Client: The target is Gp46 from Naesvirus, with this sequence: MTMNETISAVIDASAPRDVGKRFRVNEISPLVLSGYMLRLVAALKGAEYETLVSELREARADTENPDAALNVVLRTLSGSDPAAVHALVTDLLTHVDIAADPRHPEGFRPLLPTDIRELKTLGDVLIALVVLNLGE

The starting minibinder is: SAELFKDLKKYAKINVKAMRKLGMPGAEDMAELVEENFGDDDDDEDVDEVEIETEEDALLYAKKLLKLFRKLLN

Backbone model:
């Protein structure tokens, strides 16, 4: 077992305006994360959470459509309370760092709202954060 | 799945109790959110019996709530 001060994962952006950016998603404490999950269920009006989970499970299993999970996330958020979704996403992104200069790939700093230029990048970052914190 | 969601409602109320006990900012906002979205079930007796005195107690119940969410994902 490694010394465990924080656990994180890094992804590389692939969408055109974000290529060369690296994102580090970080472990969120259980007390904070449980609050985020309750806010998510509230924003989805309960029943949609079970549907979201089922569709994400199917989308992650679909190796022939790599954008399937992103599409599920985007459709679900579009059908939810926009103010609640914006607030939740904003708070989730405080657990993300960026290395924006490819010449300094380990030069991570806190993410700024203007760092992400593509919706696909936002989706990929959020999926990585969820996988780290709620994955298998 | 109806049984799992009932457990989620119970542990959501326990989470609010933990936030209040620890004096966490946003506890009353979370309390309102839980009341509005998870409804009133007759689980309050079980929630009242839960004792939360330390941050470690609060983390225990937060991890139980997250385990329920994780079960839905897997």
């Amino acid at each position: 077992m490694t010394m465990n001060e924080t656990i994180s994962a890094v992804i590389d952006a692939s969408a055109p305006r974000d290529v060369g950016k690296r994102f580090r998603v970080n472990e969120i404490s259980p007390l904070v994360l449980s609050g985020y999950m309750l806010r998510l269920v509230a924003a989805l009006k309960g029943a949609e959470y079970e549907t979201l989970v089922s569709e994400l499970r199917e989308a992650r299993a679909d190796t022939e459509n790599p954008d399937a999970a992103l599409n599920v996330v985007l459709r679900t958020l579009s059908g939810s309370d926009p103010a609640a979704v914006h607030a939740l996403v904003t708070d989730l992104l405080t657990h993300v760092d960026i290395a924006a200069d490819p010449r300094h790939p380990e030069g991570f700093r806190p993410l700024l709202p203007t760092d992400i230029r593509e919706l696909k990048t936002l989706g990929d970052v959020l999926i990585a954060l969820v996988v780290l914190n709620l994955g298998e | 799945s109806a049984e799992l969601f009932k457990d989620l409602k119970k542990y959501a109320k326990i989470n609010v109790k933990a936030m209040r006990k620890l004096g966490m900012p946003g506890a009353e906002d979370m309390a309102e959110l839980v009341e509005e979205n998870f409804g009133d079930d007759d689980d309050d007796e079980d929630v009242d019996e839960v004792e939360i005195e330390t941050e470690e107690d609060a983390l225990l119940y937060a991890k139980k709530l997250l385990k329920l969410f994780r079960k839905l994902l897997n």

Consultant: Every structure and binding effect discussed here is computed, not measured.

Client: The first step is F69W. The binder's Phe69 rests against target Met37, Leu38, Val41 and Tyr49. What is predicted to happen to binding?

Consultant: It likely drops sharply, and the model can no longer place the binder reliably. Tryptophan's double ring may be too large for the hydrophobic space that phenylalanine fills. The starting design remains the incumbent, the best so far.

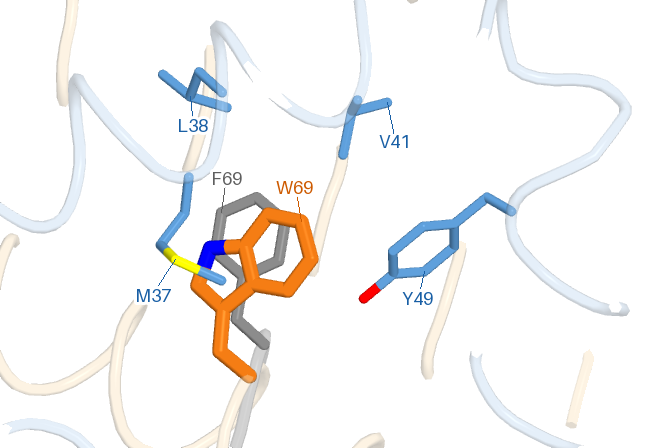
F69W beside target Met37, Leu38, Val41 and Tyr49, with the old side chain gray, the new one orange and target residues blue. The close-ups each come from a single predicted structure, whose polar contacts are dashed; a bond that most other predictions lack is treated as absent in the text.

Client: Next, F69W comes with N15S and R70I. Binder Asn15 hydrogen-bonds to target Ser34 and touches Leu38, while binder Arg70 bonds to the backbone of target Asn133. Is predicted binding better or worse than the incumbent's?

Consultant: Far worse, again with no dependable complex. F69W does that alone, so this step says little about its companions.

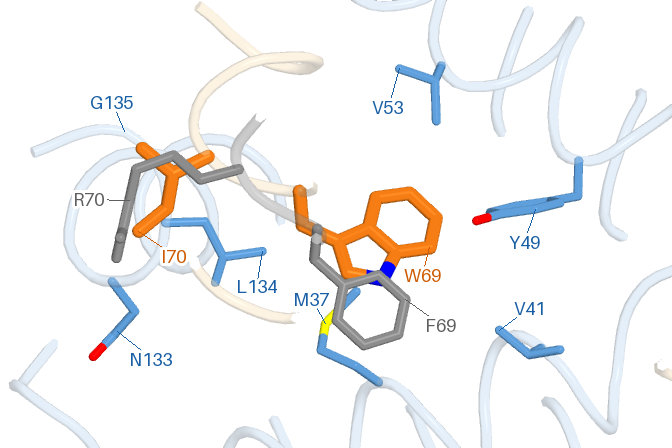
F69W and R70I with target Met37, Val41, Tyr49, Asn133 and Leu134.

Client: Binder Leu72 lies against target Tyr49 and Val53, and its backbone bonds to target Arg57. Does L72D strengthen the modelled hold?

Consultant: Yes, and this variant becomes the incumbent. Asp72 keeps the Val53 contact and the backbone bond, though it gives up packing on Tyr49. A negative charge may suit the neighborhood of the positive Arg57, but that is an inference, since no salt bridge appears.

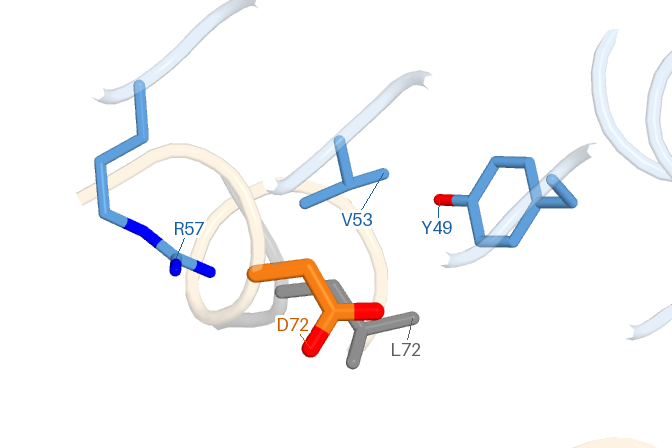
L72D with target Tyr49, Val53 and Arg57.

Client: Binder Lys63 leans on target Pro30. What is the predicted effect of K63L?

Consultant: Negative. Leucine still meets Pro30, but the hydrogen bonding at target Ser34 changes: binder Asn15 lets go, and the backbone of binder Ala62 bonds there instead. Lysine may fit better because it offers a greasy stem for packing and a charged tip for water.

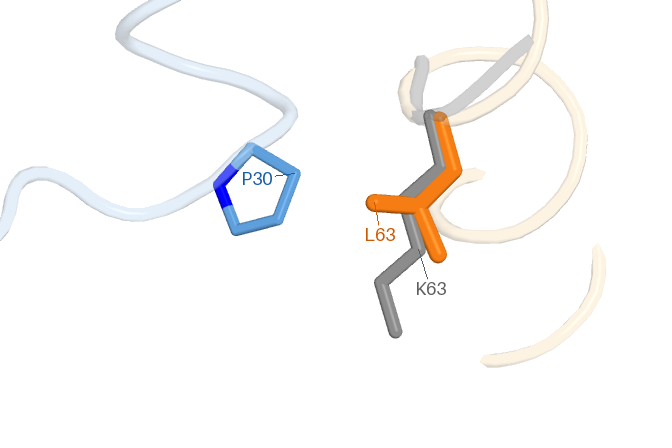
K63L beside target Pro30.

Client: Now L4M, L65F and L66A together. In the binder, Leu4 grazes target Tyr49, Leu65 sits on target Ser34 and Leu38, and Leu66 covers target Pro30, Leu33 and Ser34. Should I expect binding to stay intact or change?

Consultant: Expect a large change for the worse, with no trustworthy docking. Alanine could leave a hollow and phenylalanine could crowd its neighbors, but no single substitution can be blamed.

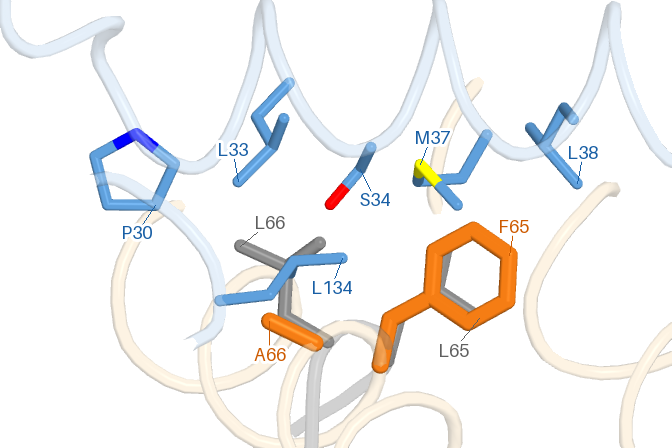
L66A and L65F with target Pro30, Leu33, Ser34 and Leu38.

Client: Binder Ala62 touches target Pro30 and Leu31. What happens to binding in the A62Y variant?

Consultant: It is predicted to fall steeply, and the binder's placement becomes uncertain. With the surrounding binder residues as they stand, a large ring may have no comfortable way to sit where a methyl group was.

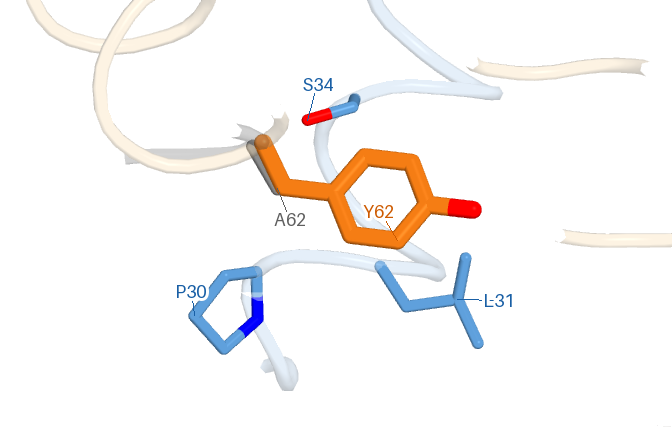
A62Y with target Pro30, Leu31 and Ser34.

Client: The binder's terminal Asn74 only brushes target Arg57 and Glu136. Tell me whether N74Q leaves predicted binding better or worse.

Consultant: Neither; it looks about equal, so the incumbent stays. Gln74 brushes just Arg57. Lengthening a loosely engaged amide by one carbon probably changes little.

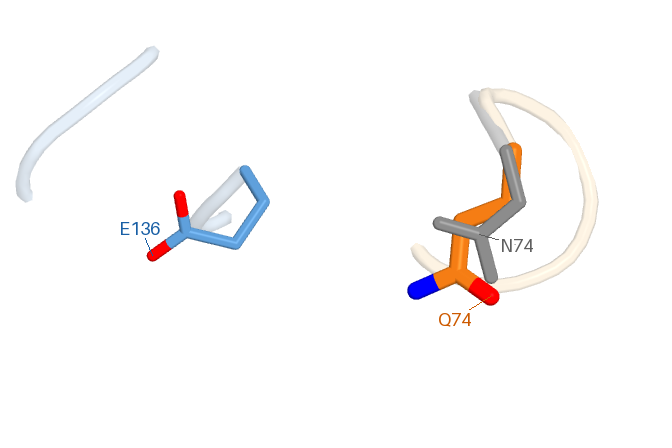
N74Q near target Glu136.

Client: Back at binder Lys63, which rests on target Pro30, does K63V tighten the computed grip?

Consultant: No, it weakens it greatly. Valine keeps the Pro30 contact, and target Ser34 again trades binder Asn15 for the backbone of binder Ala62. The contacts don't explain why it fares worse than leucine. Besides losing the charge, valine branches close to the backbone, which helices tend to disfavor.

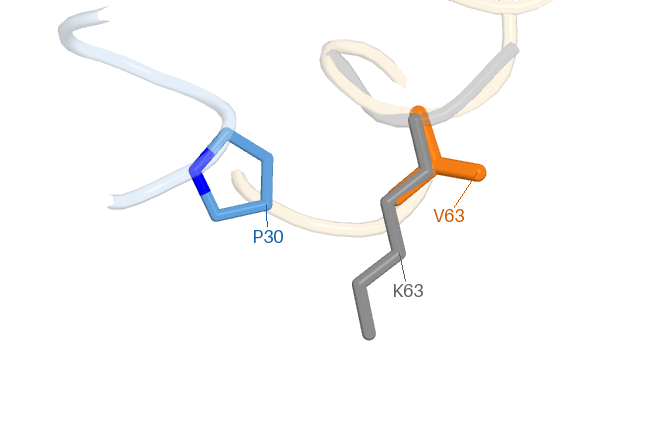
K63V beside target Pro30.

Client: The next step combines L8Y, L59A and L66Y. Binder Leu8 touches target Leu38 and Val41, binder Leu59 touches target Pro30, and binder Leu66 spans target Pro30, Leu33 and Ser34. What is the predicted effect?

Consultant: Strongly negative. Tyr8 moves over to hydrogen-bond with target Tyr49, Ala59 hardly reaches Pro30, and Tyr66 trades Ser34 for target Leu134. Some contacts form elsewhere, including a bond from binder Asp72 to Tyr49, but binder Asn15 and Arg70 lose their bonds to target Ser34 and Asn133. The new rings may shift the fit, though their effects can't be separated.

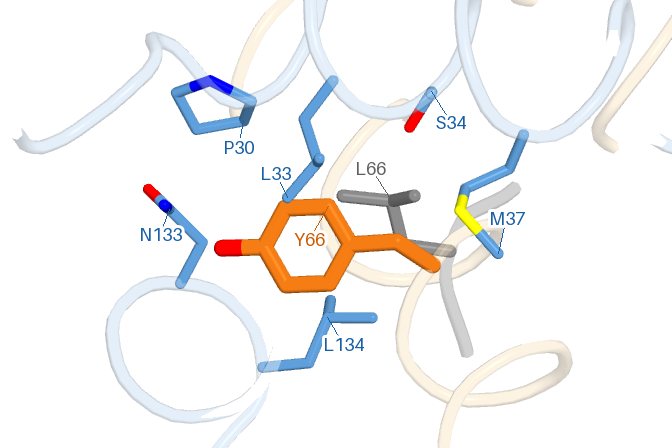
L66Y with target Pro30, Leu33, Ser34 and Leu134.

Client: Binder Ala18 makes glancing contact with target Leu31. Should I expect A18N to leave binding intact?

Consultant: Expect it to worsen. Asn18 presses more fully on Leu31, and new bonds link binder Ala62 to target Ser34 and binder Asn74 to target Leu134. However, binder Asn15 loses Ser34. A polar amide against a leucine probably pays for shedding water without getting a hydrogen bond in return.

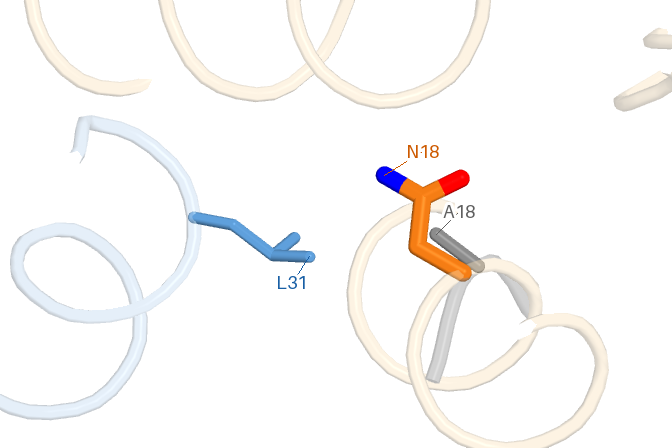
A18N beside target Leu31.

Client: Now M30R, L59Q and A62Y. Binder Met30 lies across target Gly35, Leu38 and Arg39, binder Leu59 meets target Pro30, and binder Ala62 meets target Pro30 and Leu31. What happens to predicted binding?

Consultant: It goes up, and the new incumbent carries all three along with L72D. Arg30 hydrogen-bonds to target Ser34 and the backbone of target Leu31 while still packing on Leu38. Tyr62 lies against Pro30 and Leu31, and Gln59 only skims Pro30. Elsewhere, binder Met19 gains target Leu31, and the backbone of binder Lys71 bonds to target Arg57.

A62Y was very damaging alone, so its effect evidently depends on its company. Arginine's bonds may steady the region, or glutamine may make room for the ring; this step can't tell us which.

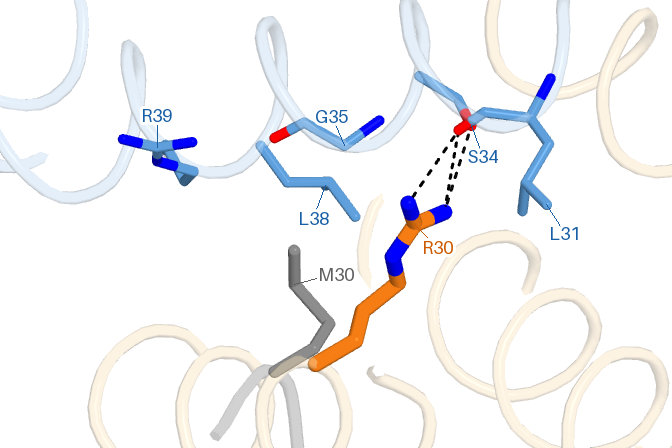
M30R with target Leu31, Ser34, Gly35, Leu38 and Arg39.

Client: With binder Gln59 just skimming target Pro30, is Q59P predicted to bind better or worse than the incumbent?

Consultant: Much worse. Pro59 has no lasting contact with the target, though binder Asn74 gains a bond to target Arg60. So little contact is lost that the likelier cause is structural: proline lacks a backbone NH and may distort the binder's fourth helix, which carries much of the interface.

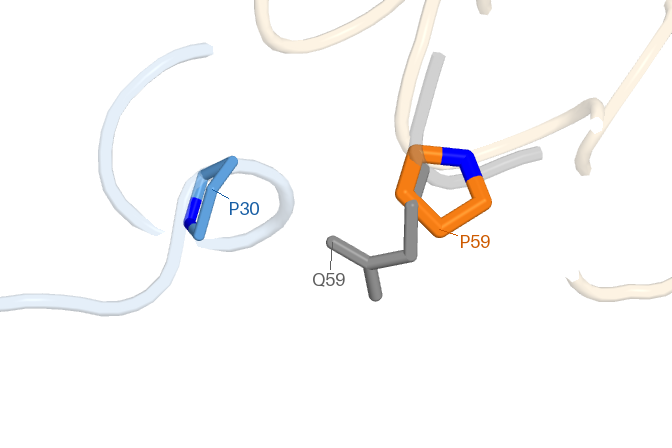
Q59P near target Pro30.

Client: Next are M19N, R70H and D72G. Binder Met19 rests on target Leu31. Binder Arg70 bonds to target Asn133 and touches Leu134. Binder Asp72 by now bonds to target Tyr49, as well as contacting Val53 and Arg57. Does the trio strengthen modelled binding?

Consultant: No, it weakens it a great deal. Asn19 scarcely reaches Leu31, His70 bonds to the backbone of Leu134 instead, and Gly72 keeps only faint contact with Val53 and Arg57. Binder Ser1, Ala12 and Leu65 lose contacts too. Shorter side chains and a helix-loosening glycine could all contribute.

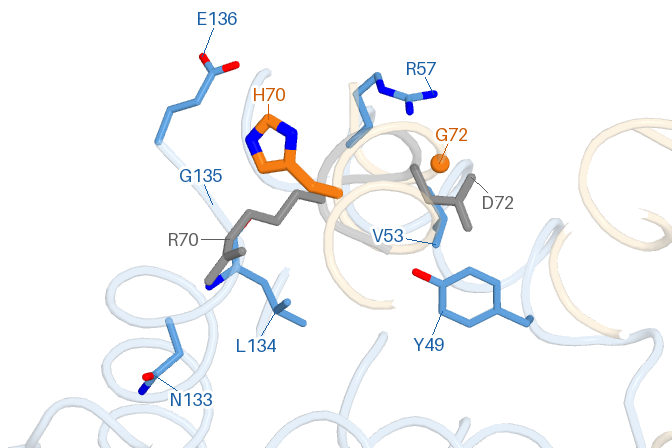
R70H and D72G with target Tyr49, Val53, Arg57, Asn133 and Leu134.

Client: Binder Arg30 bonds to target Leu31 and Ser34 and lies against target Leu38. What does R30Q do to predicted binding?

Consultant: Harm, and a lot of it: no convincing complex remains. Glutamine is shorter and uncharged, and probably cannot bridge both partners. This suggests the incumbent leans heavily on Arg30, although methionine there allowed docking in the earlier designs with Ala62.

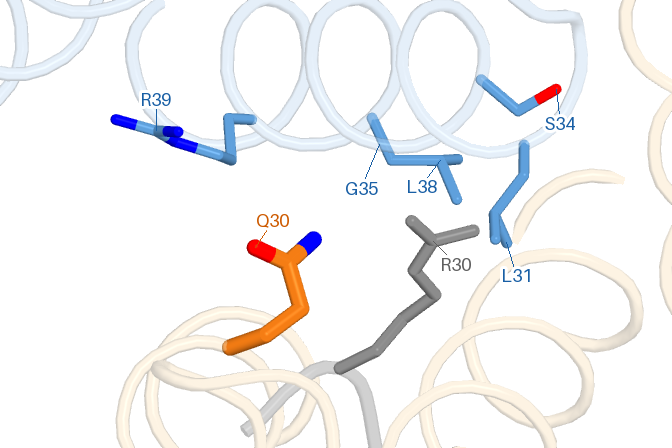
R30Q with target Leu31, Ser34 and Leu38.

Client: Binder Leu22 has no consistent contact with the target. Should I expect L22V to leave binding intact or change it?

Consultant: The prediction is a change for the better, so L22V joins the incumbent. Val22 doesn't engage the target either. Binder Asp72 gains packing on target Tyr49, while binder Leu65 loses it on target Ser34. These contacts offer no clear explanation; the smaller side chain may let the binder's helices settle differently.

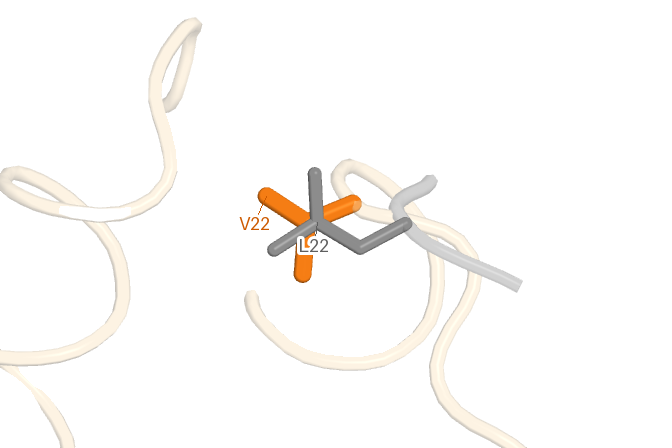
L22V, with no target residue near enough to be drawn.

Client: Binder Arg70 bonds to the backbone of target Asn133 and packs against Leu134. What happens to binding with R70Q?

Consultant: It is expected to go down. Gln70 retains the Leu134 contact but loses the bond, probably for lack of reach. Binder Leu8 and Asp72 also lose packing on target Val41 and Tyr49, respectively, and small gains at binder Leu65 and Leu73 apparently don't compensate.

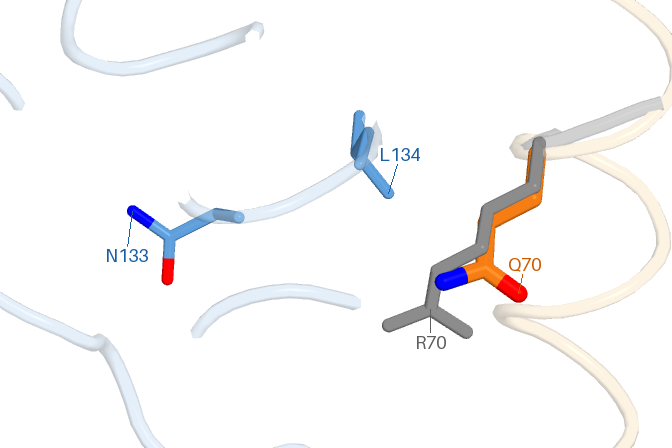
R70Q with target Asn133 and Leu134.

Client: Now L8V, Y62W and F69W. Binder Leu8 touches target Val41, binder Tyr62 touches target Pro30 and Leu31, and binder Phe69 touches target Met37, Val41 and Tyr49. Better or worse in the model?

Consultant: Far worse, with no reliable binding position. Every variant containing Trp69 ends this way, so it is the leading suspect, and the other two substitutions can't be judged.

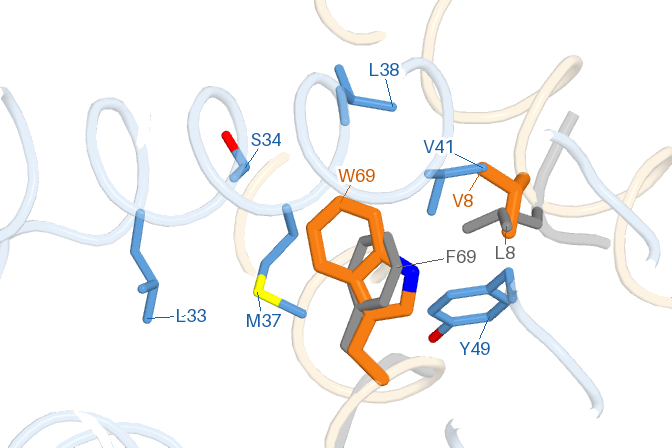
F69W and L8V with target Met37, Leu38, Val41 and Tyr49.

Client: Binder Asp72 bonds to and packs against target Tyr49, touches target Val53, and holds target Arg57 through its backbone. Does restoring leucine with D72L strengthen predicted binding?

Consultant: No, it gets weaker. Leu72 keeps only Val53. Binder Lys71 and Asn74 lose their bonds to target Arg57 and Leu134, and binder Leu8 slips off target Val41. Aspartate now beats leucine in two backgrounds, which suggests this spot rewards a charged hydrogen-bond acceptor over extra hydrophobic surface.

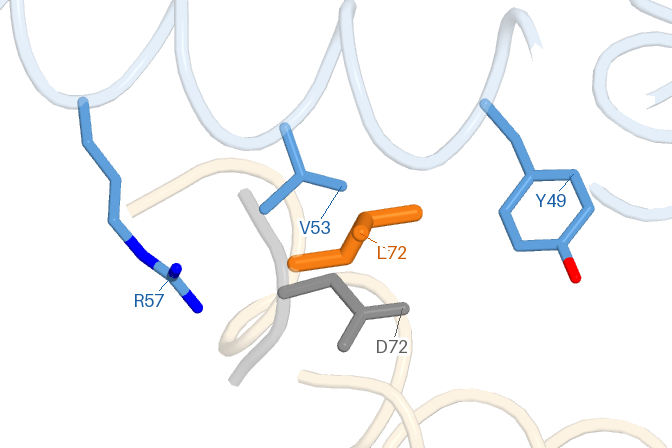
D72L with target Tyr49, Val53 and Arg57.

Client: Take L33Y, Q59M and L73V. Binder Leu33 sits on target Leu38, Arg39 and Ala42. Binder Gln59 skims target Pro30, and binder Leu73 lightly touches target Met37, Leu56, Arg60 and Leu134. What is the predicted effect?

Consultant: Heavily negative. Tyr33 keeps Arg39 and Ala42 but loses Leu38, while Met59 packs on Pro30 and Val73 on Leu134. Binder Leu4 and Phe38 gain contacts, yet binder Asn15, Arg30 and Lys71 lose their holds on target Ser34, Leu38 and Arg57, respectively. The added packing seems not to repay those losses, though no one substitution is isolated.

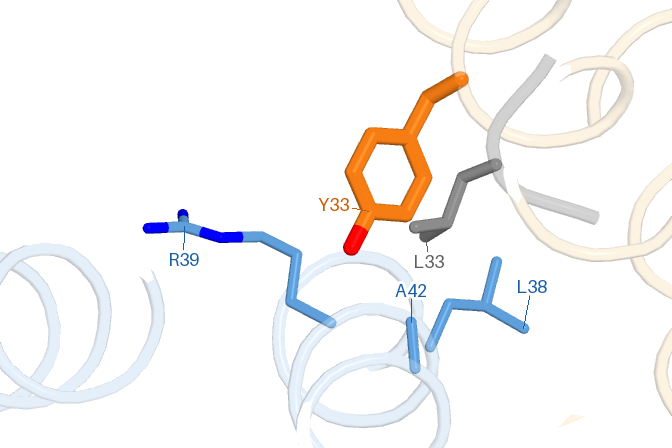
L33Y with target Leu38, Arg39 and Ala42.

Client: Which design is best overall?

Consultant: The incumbent carrying L22V, M30R, L59Q, A62Y and L72D. It is predicted to bind far better than the start, with a confidently modelled interface. Its sequence is: SAELFKDLKKYAKINVKAMRKVGMPGAEDRAELVEENFGDDDDDEDVDEVEIETEEDAQLYYKKLLKLFRKDLN

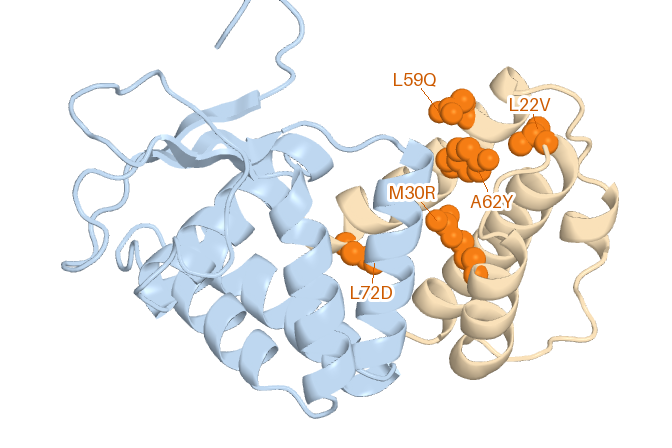
The whole final complex, with the target pale blue, the binder pale orange and side chains that differ from the start as orange spheres.

Client: So what does this target want from a binder?

Consultant: The predictions favor a snug hydrophobic center with well-placed polar contacts. Binder Phe69 fits against target Met37, Val41 and Tyr49, and binder Leu8, Leu33, Phe38 and Leu65 cover the patch from target Leu38 to Ala42. Around target Pro30 and Leu31, the favored binder residues are Met19, Lys63, Leu66 and Tyr62, the last seen to work only alongside Arg30 and Gln59.

For polar contacts, they favor binder Arg30 and Asn15 bonding to target Ser34, the long Arg70 reaching the backbone of target Asn133, and Asp72 beside target Tyr49 and Arg57. Away from the interface, valine is preferred to leucine at binder position 22, while position 74 accepts either amide.

On the binder, they argue against tryptophan at 69, leucine or valine at 63, proline at 59, asparagine at 18, leucine at 72, and shortening either Arg30 or Arg70 to glutamine.